The binder in this problem covers a surface of a PIN domain-containing protein from Cyanophyceae that comprises an exposed strand edge, the neighboring helices and the loops between them. At the start, the binder lays its strand 4 along that edge and rests its helices 1 and 2 on the surrounding surface.

Target sequence: MDNKPPIKVIIDTNLWISFLIGKQLAGLKYLLIEKTLVPIFSPQLLNEINLVTKRPKLQKHFSQRKVQELLELLSIIGLCIEALR

Starting binder sequence: MSKFAKAFLEFLQFVIEYVNDPDLDATFRRSRDKDKDLSLRYEFNKKDGSIEMSLKKKGDEFVPVATLTRQPDGSFIAIFTTSFTFDEILKLQ

A model of the two together, with the target as the first chain:
């Protein structure tokens, strides 16, 4: 069943960070790579993820390598929109 | 293990199943967690065909956190917006 329409997803910063904290990022990453999900985001979202994930309180839950992996994945497969704000 | 992220991924999996099987009965509400830490609810809006996921922390009311909407071109758009703070999300780990 590989002829289904893609699902466009708009995900806020808090939820992206929740995926980094939990063990669930691998499942989401699989869906993104196979194009089942197409993330829509702004450059401001990527910058926000980068800044918030450097807070000391959060860094014990994930490595910065995982953060950069996520940001690169979004940049490659997502739709970046110079939106409002 | 993040219960918040797990609930979100379960909603995404449900959405993927629904998109693949449009005859799926989506008029019922699902409750995934009787643990009282976090409860999920899926509701179909019969007027516009959208699906809404709501989350409830123990002691609070359900708050919508995701909406799936079918676009005119046949694609779907899912919007995930939460009022949970980072501290609340960390407590649900």
């Amino acid at each position: 069943m590989d002829n289904k329409p893609p699902i466009k997803v708009i995900i806020d910063t808090n939820l992206w960070i929740s995926f980094l904290i939990g063990k669930q990022l691998a499942g989401l990453k699989y869906l993104l790579i196979e194009k089942t999900l197409v993330p829509i985001f702004s450059p401001q979202l990527l910058n926000e993820i980068n800044l918030v994930t450097k807070r000391p309180k959060l860094q014990k839950h994930f490595s910065q390598r995982k953060v950069q992996e996520l940001l690169e994945l979004l940049s490659i497969i997502g739709l970046c929109i110079e939106a409002l704000r | 293990m993040s219960k918040f992220a797990k609930a979100f991924l379960e909603f995404l999996q449900f959405v993927i199943e629904y998109v693949n099987d449009p005859d799926l009965d989506a008029t019922f509400r699902r409750s995934r967690d009787k643990d009282k830490d976090l409860s999920l609810r899926y509701e179909f809006n019969k007027k516009d065909g959208s699906i809404e996921m709501s989350l409830k922390k123990k002691g609070d009311e359900f708050v919508p956190v995701a909406t799936l909407t079918r676009q005119p071109d046949g694609s779907f758009i899912a919007i995930f917006t939460t009022s949970f703070t980072f501290d609340e999300i960390l407590k649900l780990q």

All structures and outcomes here are predicted by a model, and none is measured in an experiment. Each round applies swaps to the current lead, the best binder so far, and is judged against it.

## Round 1

Q: Binder L9, in helix 1, lies against target F19 and Q24, while binder T81, in strand 4, grazes target D12. What do L9->Y and T81->S do?

A: Predicted binding is improved, and both swaps carry forward. Y9 keeps the old partners and reaches target G27, while S81 still only grazes D12. A ring may fit well over glycine, which has no side chain, but neither swap is tested alone.

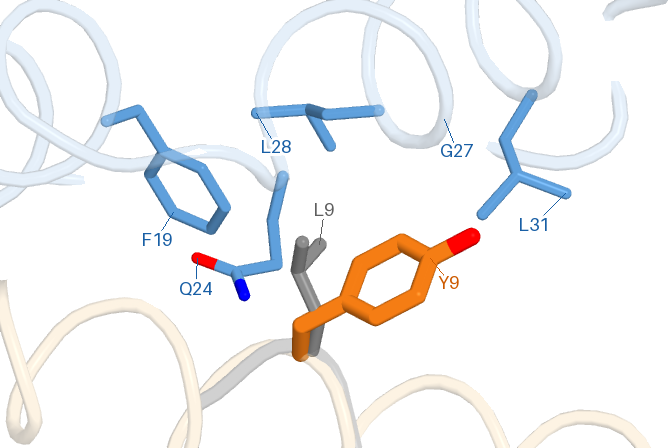
L9->Y near target F19, Q24 and G27, with the old side chain gray, the new one orange and target residues blue. Throughout, dashed lines are the polar contacts of just the one model drawn; only those that persist from model to model count as bonds in the text.

## Round 2

Q: Binder A78, in strand 4, forms backbone hydrogen bonds with target K8 and I10. Binder L90, in helix 2, touches target L58. How do A78->D and L90->K fare?

A: The pair is predicted to be strongly deleterious and is dropped. The model cannot place the binder reliably, so the new contacts are unknown. Either charge could be costly to bury against nonpolar surface.

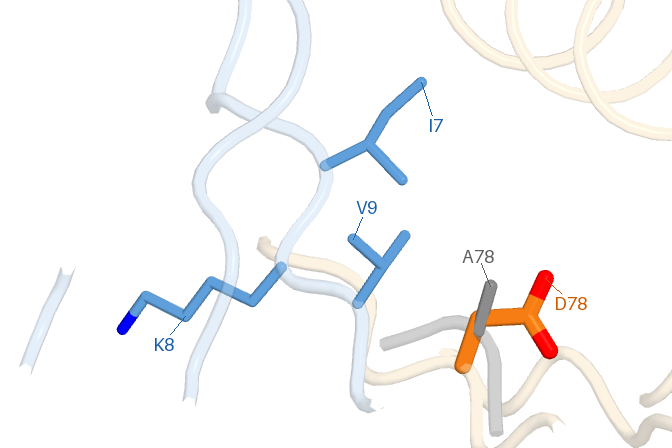
A78->D beside target I7, K8 and V9.

## Round 3

Q: Binder F8, in helix 1, rests on target L15 and F19. What follows from F8->H?

A: This swap is predicted to improve binding and joins the lead. H8 keeps L15 but loses F19, and binder I16 gains target L37. The smaller ring may let the helix settle differently, though the contacts do not clearly explain the gain.

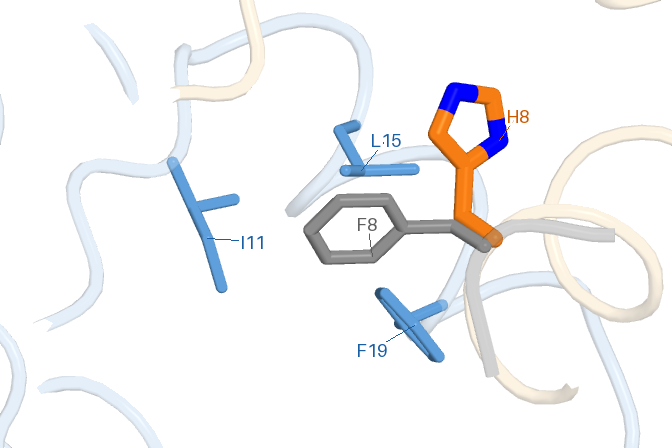
F8->H near target I11, L15 and F19.

## Round 4

Q: Binder F4, in helix 1, contacts target L15 and S18. Binder F80, in strand 4, sits against target I11 and L15 and bonds to the I10 backbone. What about F4->L with F80->Y?

A: Predicted binding is sharply reduced, so the lead stands. L4 only brushes its partners, although Y80 adds target V9 and a backbone bond to D12. Lost packing at position 4 or a hydroxyl among nonpolar groups at 80 could be responsible.

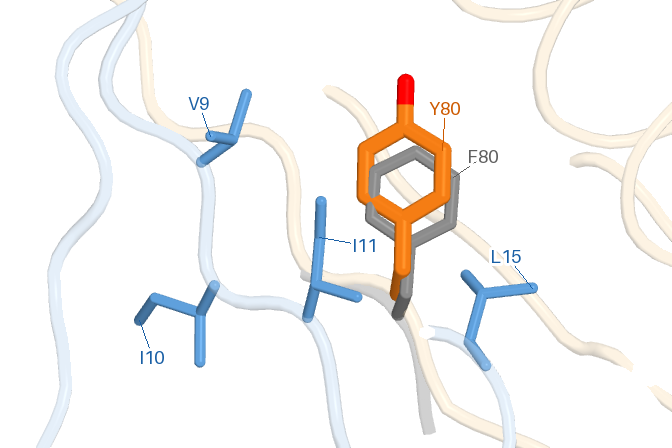
F80->Y among target V9, I10, I11 and L15.

## Round 5

Q: Binder F80 again starts against target I11 and L15. What does F80->M do alone?

A: Predicted binding is essentially unchanged, and the lead keeps F80. M80 preserves that packing and the backbone bond to target I10. Flexible, nonpolar methionine seems an adequate substitute in this setting.

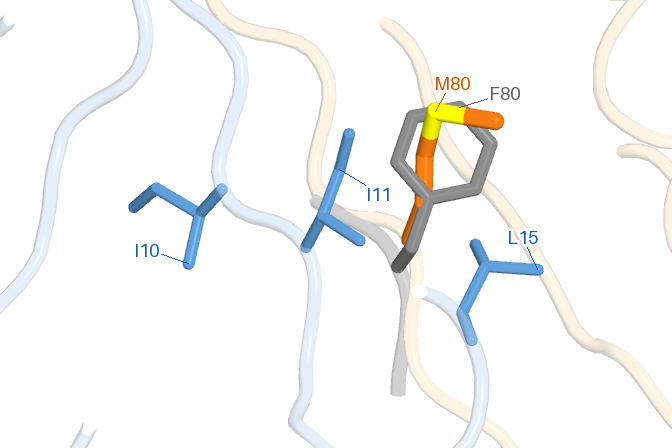
F80->M beside target I10, I11 and L15.

## Round 6

Q: Binder N20, in helix 1, touches target K4, binder A78 pairs with the target strand, and the binder's terminal Q93 touches target I21. What comes of N20->R, A78->V and Q93->N?

A: Together they are predicted to be neutral, and none is adopted. R20 puts a positive charge near the positive K4, V78 adds contact with target V9, and N93 stays on I21. Gains and losses may cancel.

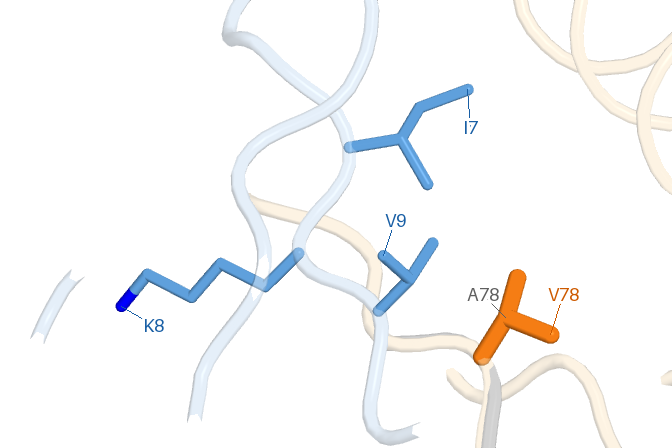
A78->V next to target I7, K8 and V9.

## Round 7

Q: Binder T82, in the loop after strand 4, has a hydrogen bond to target D12 involving the backbone. How does T82->I compare?

A: The variant is predicted to bind worse and is set aside. I82 leans on target D12 and L15, but that bond disappears, as do those from binder S2 and A5 to target S18. Nonpolar bulk probably compensates poorly for polar contacts beside an aspartate.

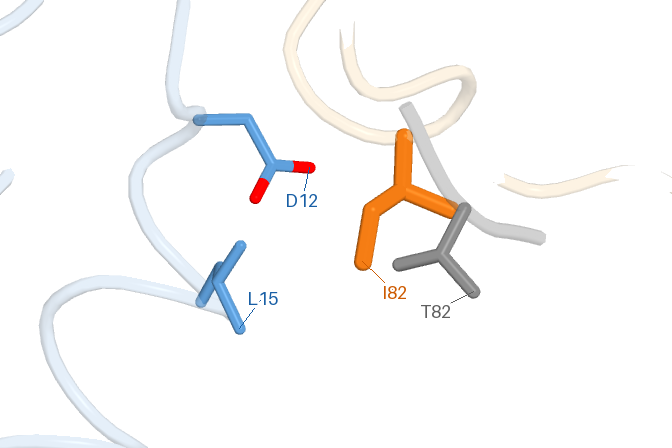
T82->I beside target D12 and L15.

## Round 8

Q: Binder L12, in helix 1, meets target L37. In helix 2, binder F86 touches target N14, I17 and V52, and binder D87 forms a salt bridge with target K57. What happens with L12->Y, F86->M and D87->G?

A: Predicted binding is greatly reduced, and all three are discarded. Y12 adds target F19 and L28, M86 trades V52 for L58, and G87 has no lasting contact. Crowding at 12, the lost salt bridge or glycine's tendency to loosen helices could each contribute.

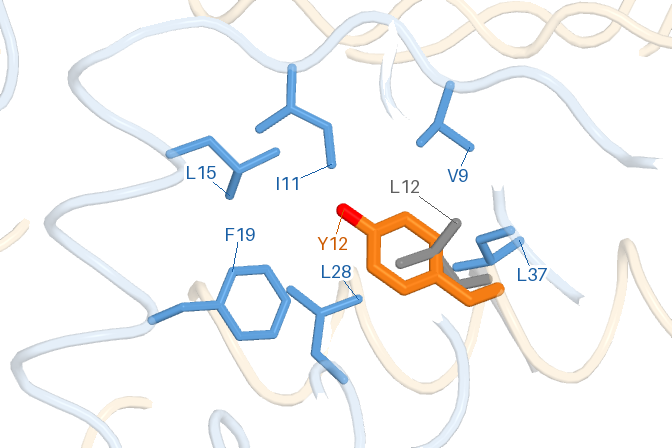
L12->Y near target F19, L28 and L37.

## Round 9

Q: In strand 4, binder I77 contacts target K8 and I10, and binder I79 contacts I10. Binder L90 now touches target K57, L58 and H61. What do I77->E, I79->T and L90->M bring?

A: The set is predicted to be beneficial and becomes the current lead. E77 keeps its partners, T79 only skims I10, and M90 spans target I21 and L58. Glutamate may suit the nearby lysine, and methionine may bridge nonpolar patches, but credit cannot be divided.

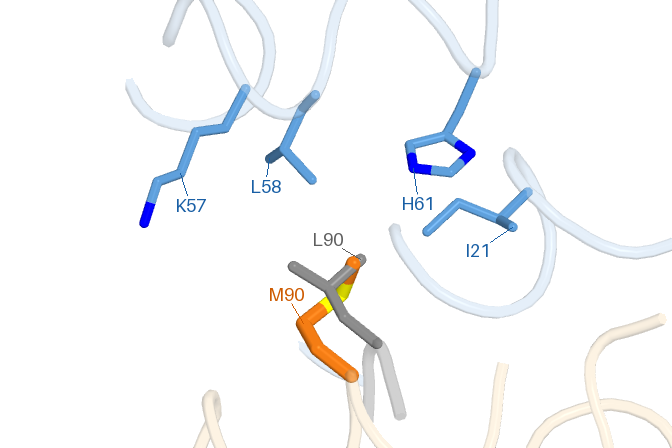
L90->M among target I21, K57, L58 and H61.

## Round 10

Q: Binder I16, in helix 1, nestles against target L31, T36 and L37, and binder A78 pairs with target K8 and I10. What is the effect of I16->M with A78->R?

A: They are predicted to impair binding severely, leaving the lead as it is. No dependable arrangement of the complex emerges. As in round 2, a charge at 78 is a suspect, though the accompanying swap may also matter.

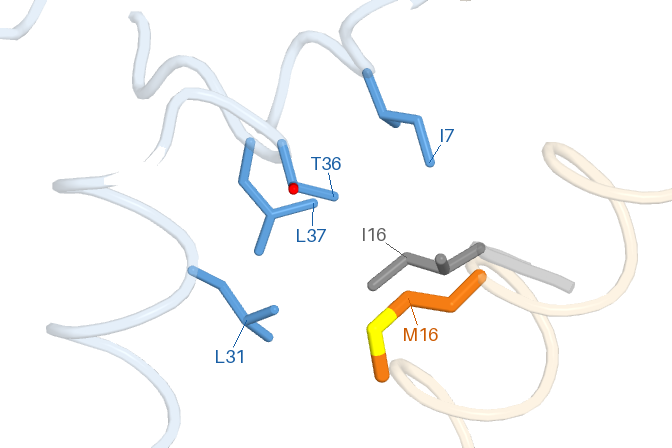
I16->M, overlaid on the lead's structure, near target L31, T36 and L37.

## Round 11

Q: Binder L12 touches target L37, and binder E77 lies on target K8 and I10. How do L12->F and E77->Y perform?

A: This design is predicted to bind far worse and is not kept. F12 adds target I11, F19 and L28, and Y77 adds I40, while binder I16 loses L37. A ring at 12 may wedge its helix out of place, although removing the glutamate could also hurt.

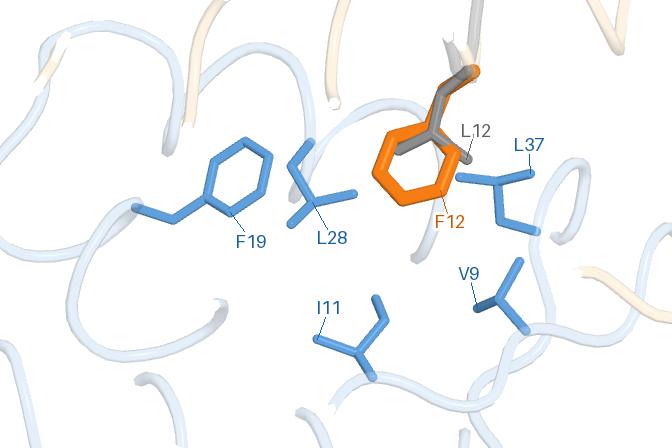
L12->F near target I11, F19, L28 and L37.

## Round 12

Q: In helix 1, binder H8 touches target L15 and binder V19 touches target I7. Binder Q93 hydrogen-bonds to target S18 and rests on I21. What results from H8->F, V19->W and Q93->F?

A: Predicted binding is heavily reduced, and the lead is retained. The binder's position becomes too uncertain to read contacts. H8->F undoes the swap from round 3, and the other large rings may not fit, but no cause is isolated.

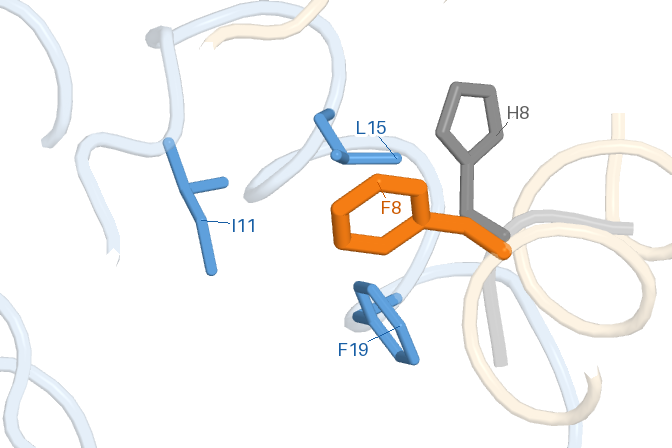
H8->F near target I11, L15 and F19.

## Round 13

Q: Binder L12 sits on target L37, and binder I89, in helix 2, sits on target N14. Where do L12->I and I89->V lead?

A: Predicted binding is improved, so both enter the lead. Each keeps its partner, and binder V15 regains target I7. Compact side chains may seat the helices better, consistent with rounds 8 and 11, but the contacts change too little to settle the reason.

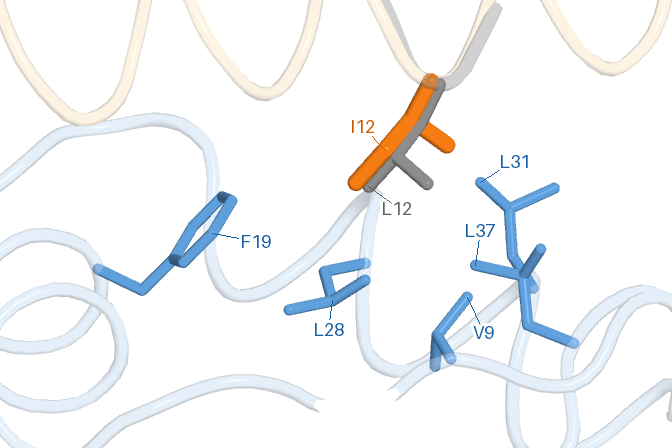
L12->I near target F19, L28, L31 and L37.

## Round 14

Q: Binder F80 now contacts target V9, I10, I11 and L15, with backbone bonds to I10 and D12. What does F80->M do in this lead?

A: Here it is predicted to impair binding, and F80 stays. M80 keeps the backbone bonds but loses the packing against I10. The ring is more fully engaged than in round 5, which may explain why the same swap is neutral only there.

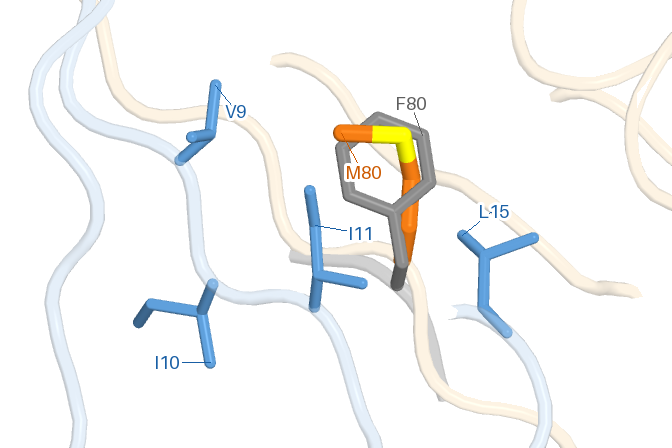
F80->M among target V9, I10, I11 and L15.

## Round 15

Q: Binder A78 still bonds to the backbone of target K8 and I10. What does A78->V do by itself?

A: The swap is predicted to be deleterious and is left out. V78 keeps its own bonds, but binder F80 loses its backbone bond to target D12. Branching may disturb the strand pairing, a cost that the other swaps or the different lead could mask in round 6.

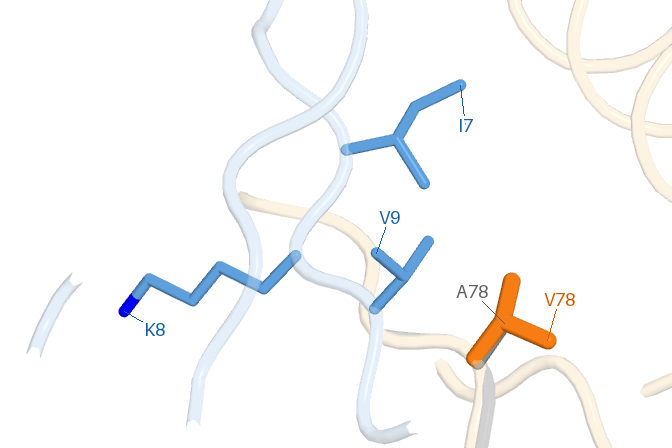
A78->V alongside target I7, K8 and V9.

## Round 16

Q: Binder M90 lies across target I21 and L58. How does M90->V fare?

A: Predicted binding is much reduced, so M90 remains. V90 loses I21 and hardly reaches L58. Valine is probably too short for this gap, and it is also less suited to a helix.

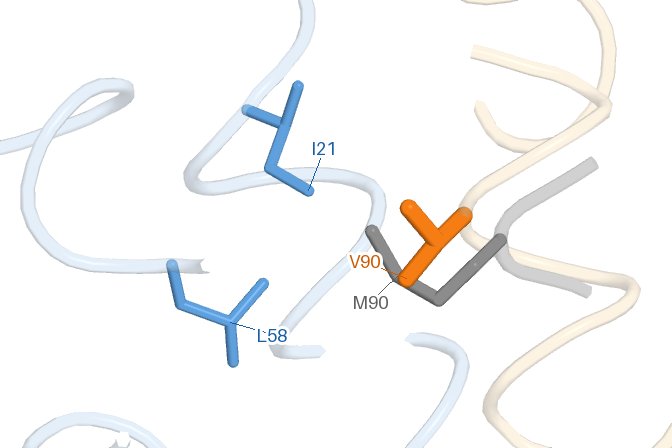
M90->V near target I21 and L58.

## What the target wants

The best design is the lead from round 13, predicted to bind far better than the start, with a confidently modelled interface. It carries F8->H, L9->Y, L12->I, I77->E, I79->T, T81->S, I89->V and L90->M.

Final binder sequence: MSKFAKAHYEFIQFVIEYVNDPDLDATFRRSRDKDKDLSLRYEFNKKDGSIEMSLKKKGDEFVPVATLTRQPDGSFEATFSTSFTFDEVMKLQ

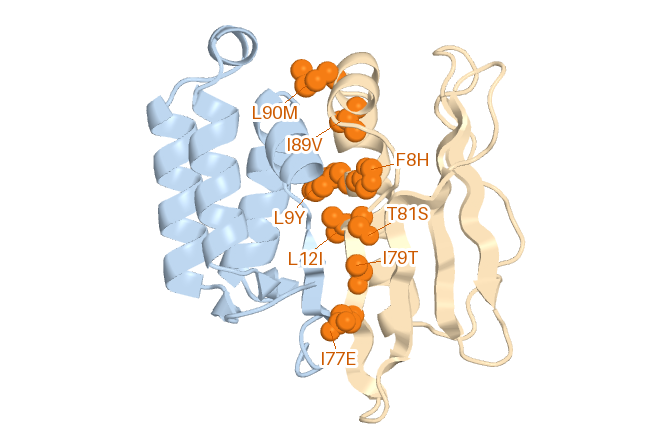
The whole final complex, with the target pale blue, the binder pale orange and side chains that differ from the start as orange spheres.

The predictions favor a binder strand paired with the backbone of target K8, I10 and D12, with small alanine at binder 78 and phenylalanine at 80 against target V9, I11 and L15. In helix 1, they favor histidine over phenylalanine at 8. The best design also has F4 on target L15, Y9 over target F19 and G27, and aliphatic I12 and I16 at target L37. In helix 2, a long nonpolar side chain at 90 is preferred for reaching target I21 and L58, and D87 keeps its salt bridge to target K57.

The predictions disfavor valine at binder 78 or 90 and isoleucine at 82. Charges at 78 and rings at 12 also look best avoided, though they appear only alongside other swaps. Throughout, a good fit seems to matter more than touching additional target residues.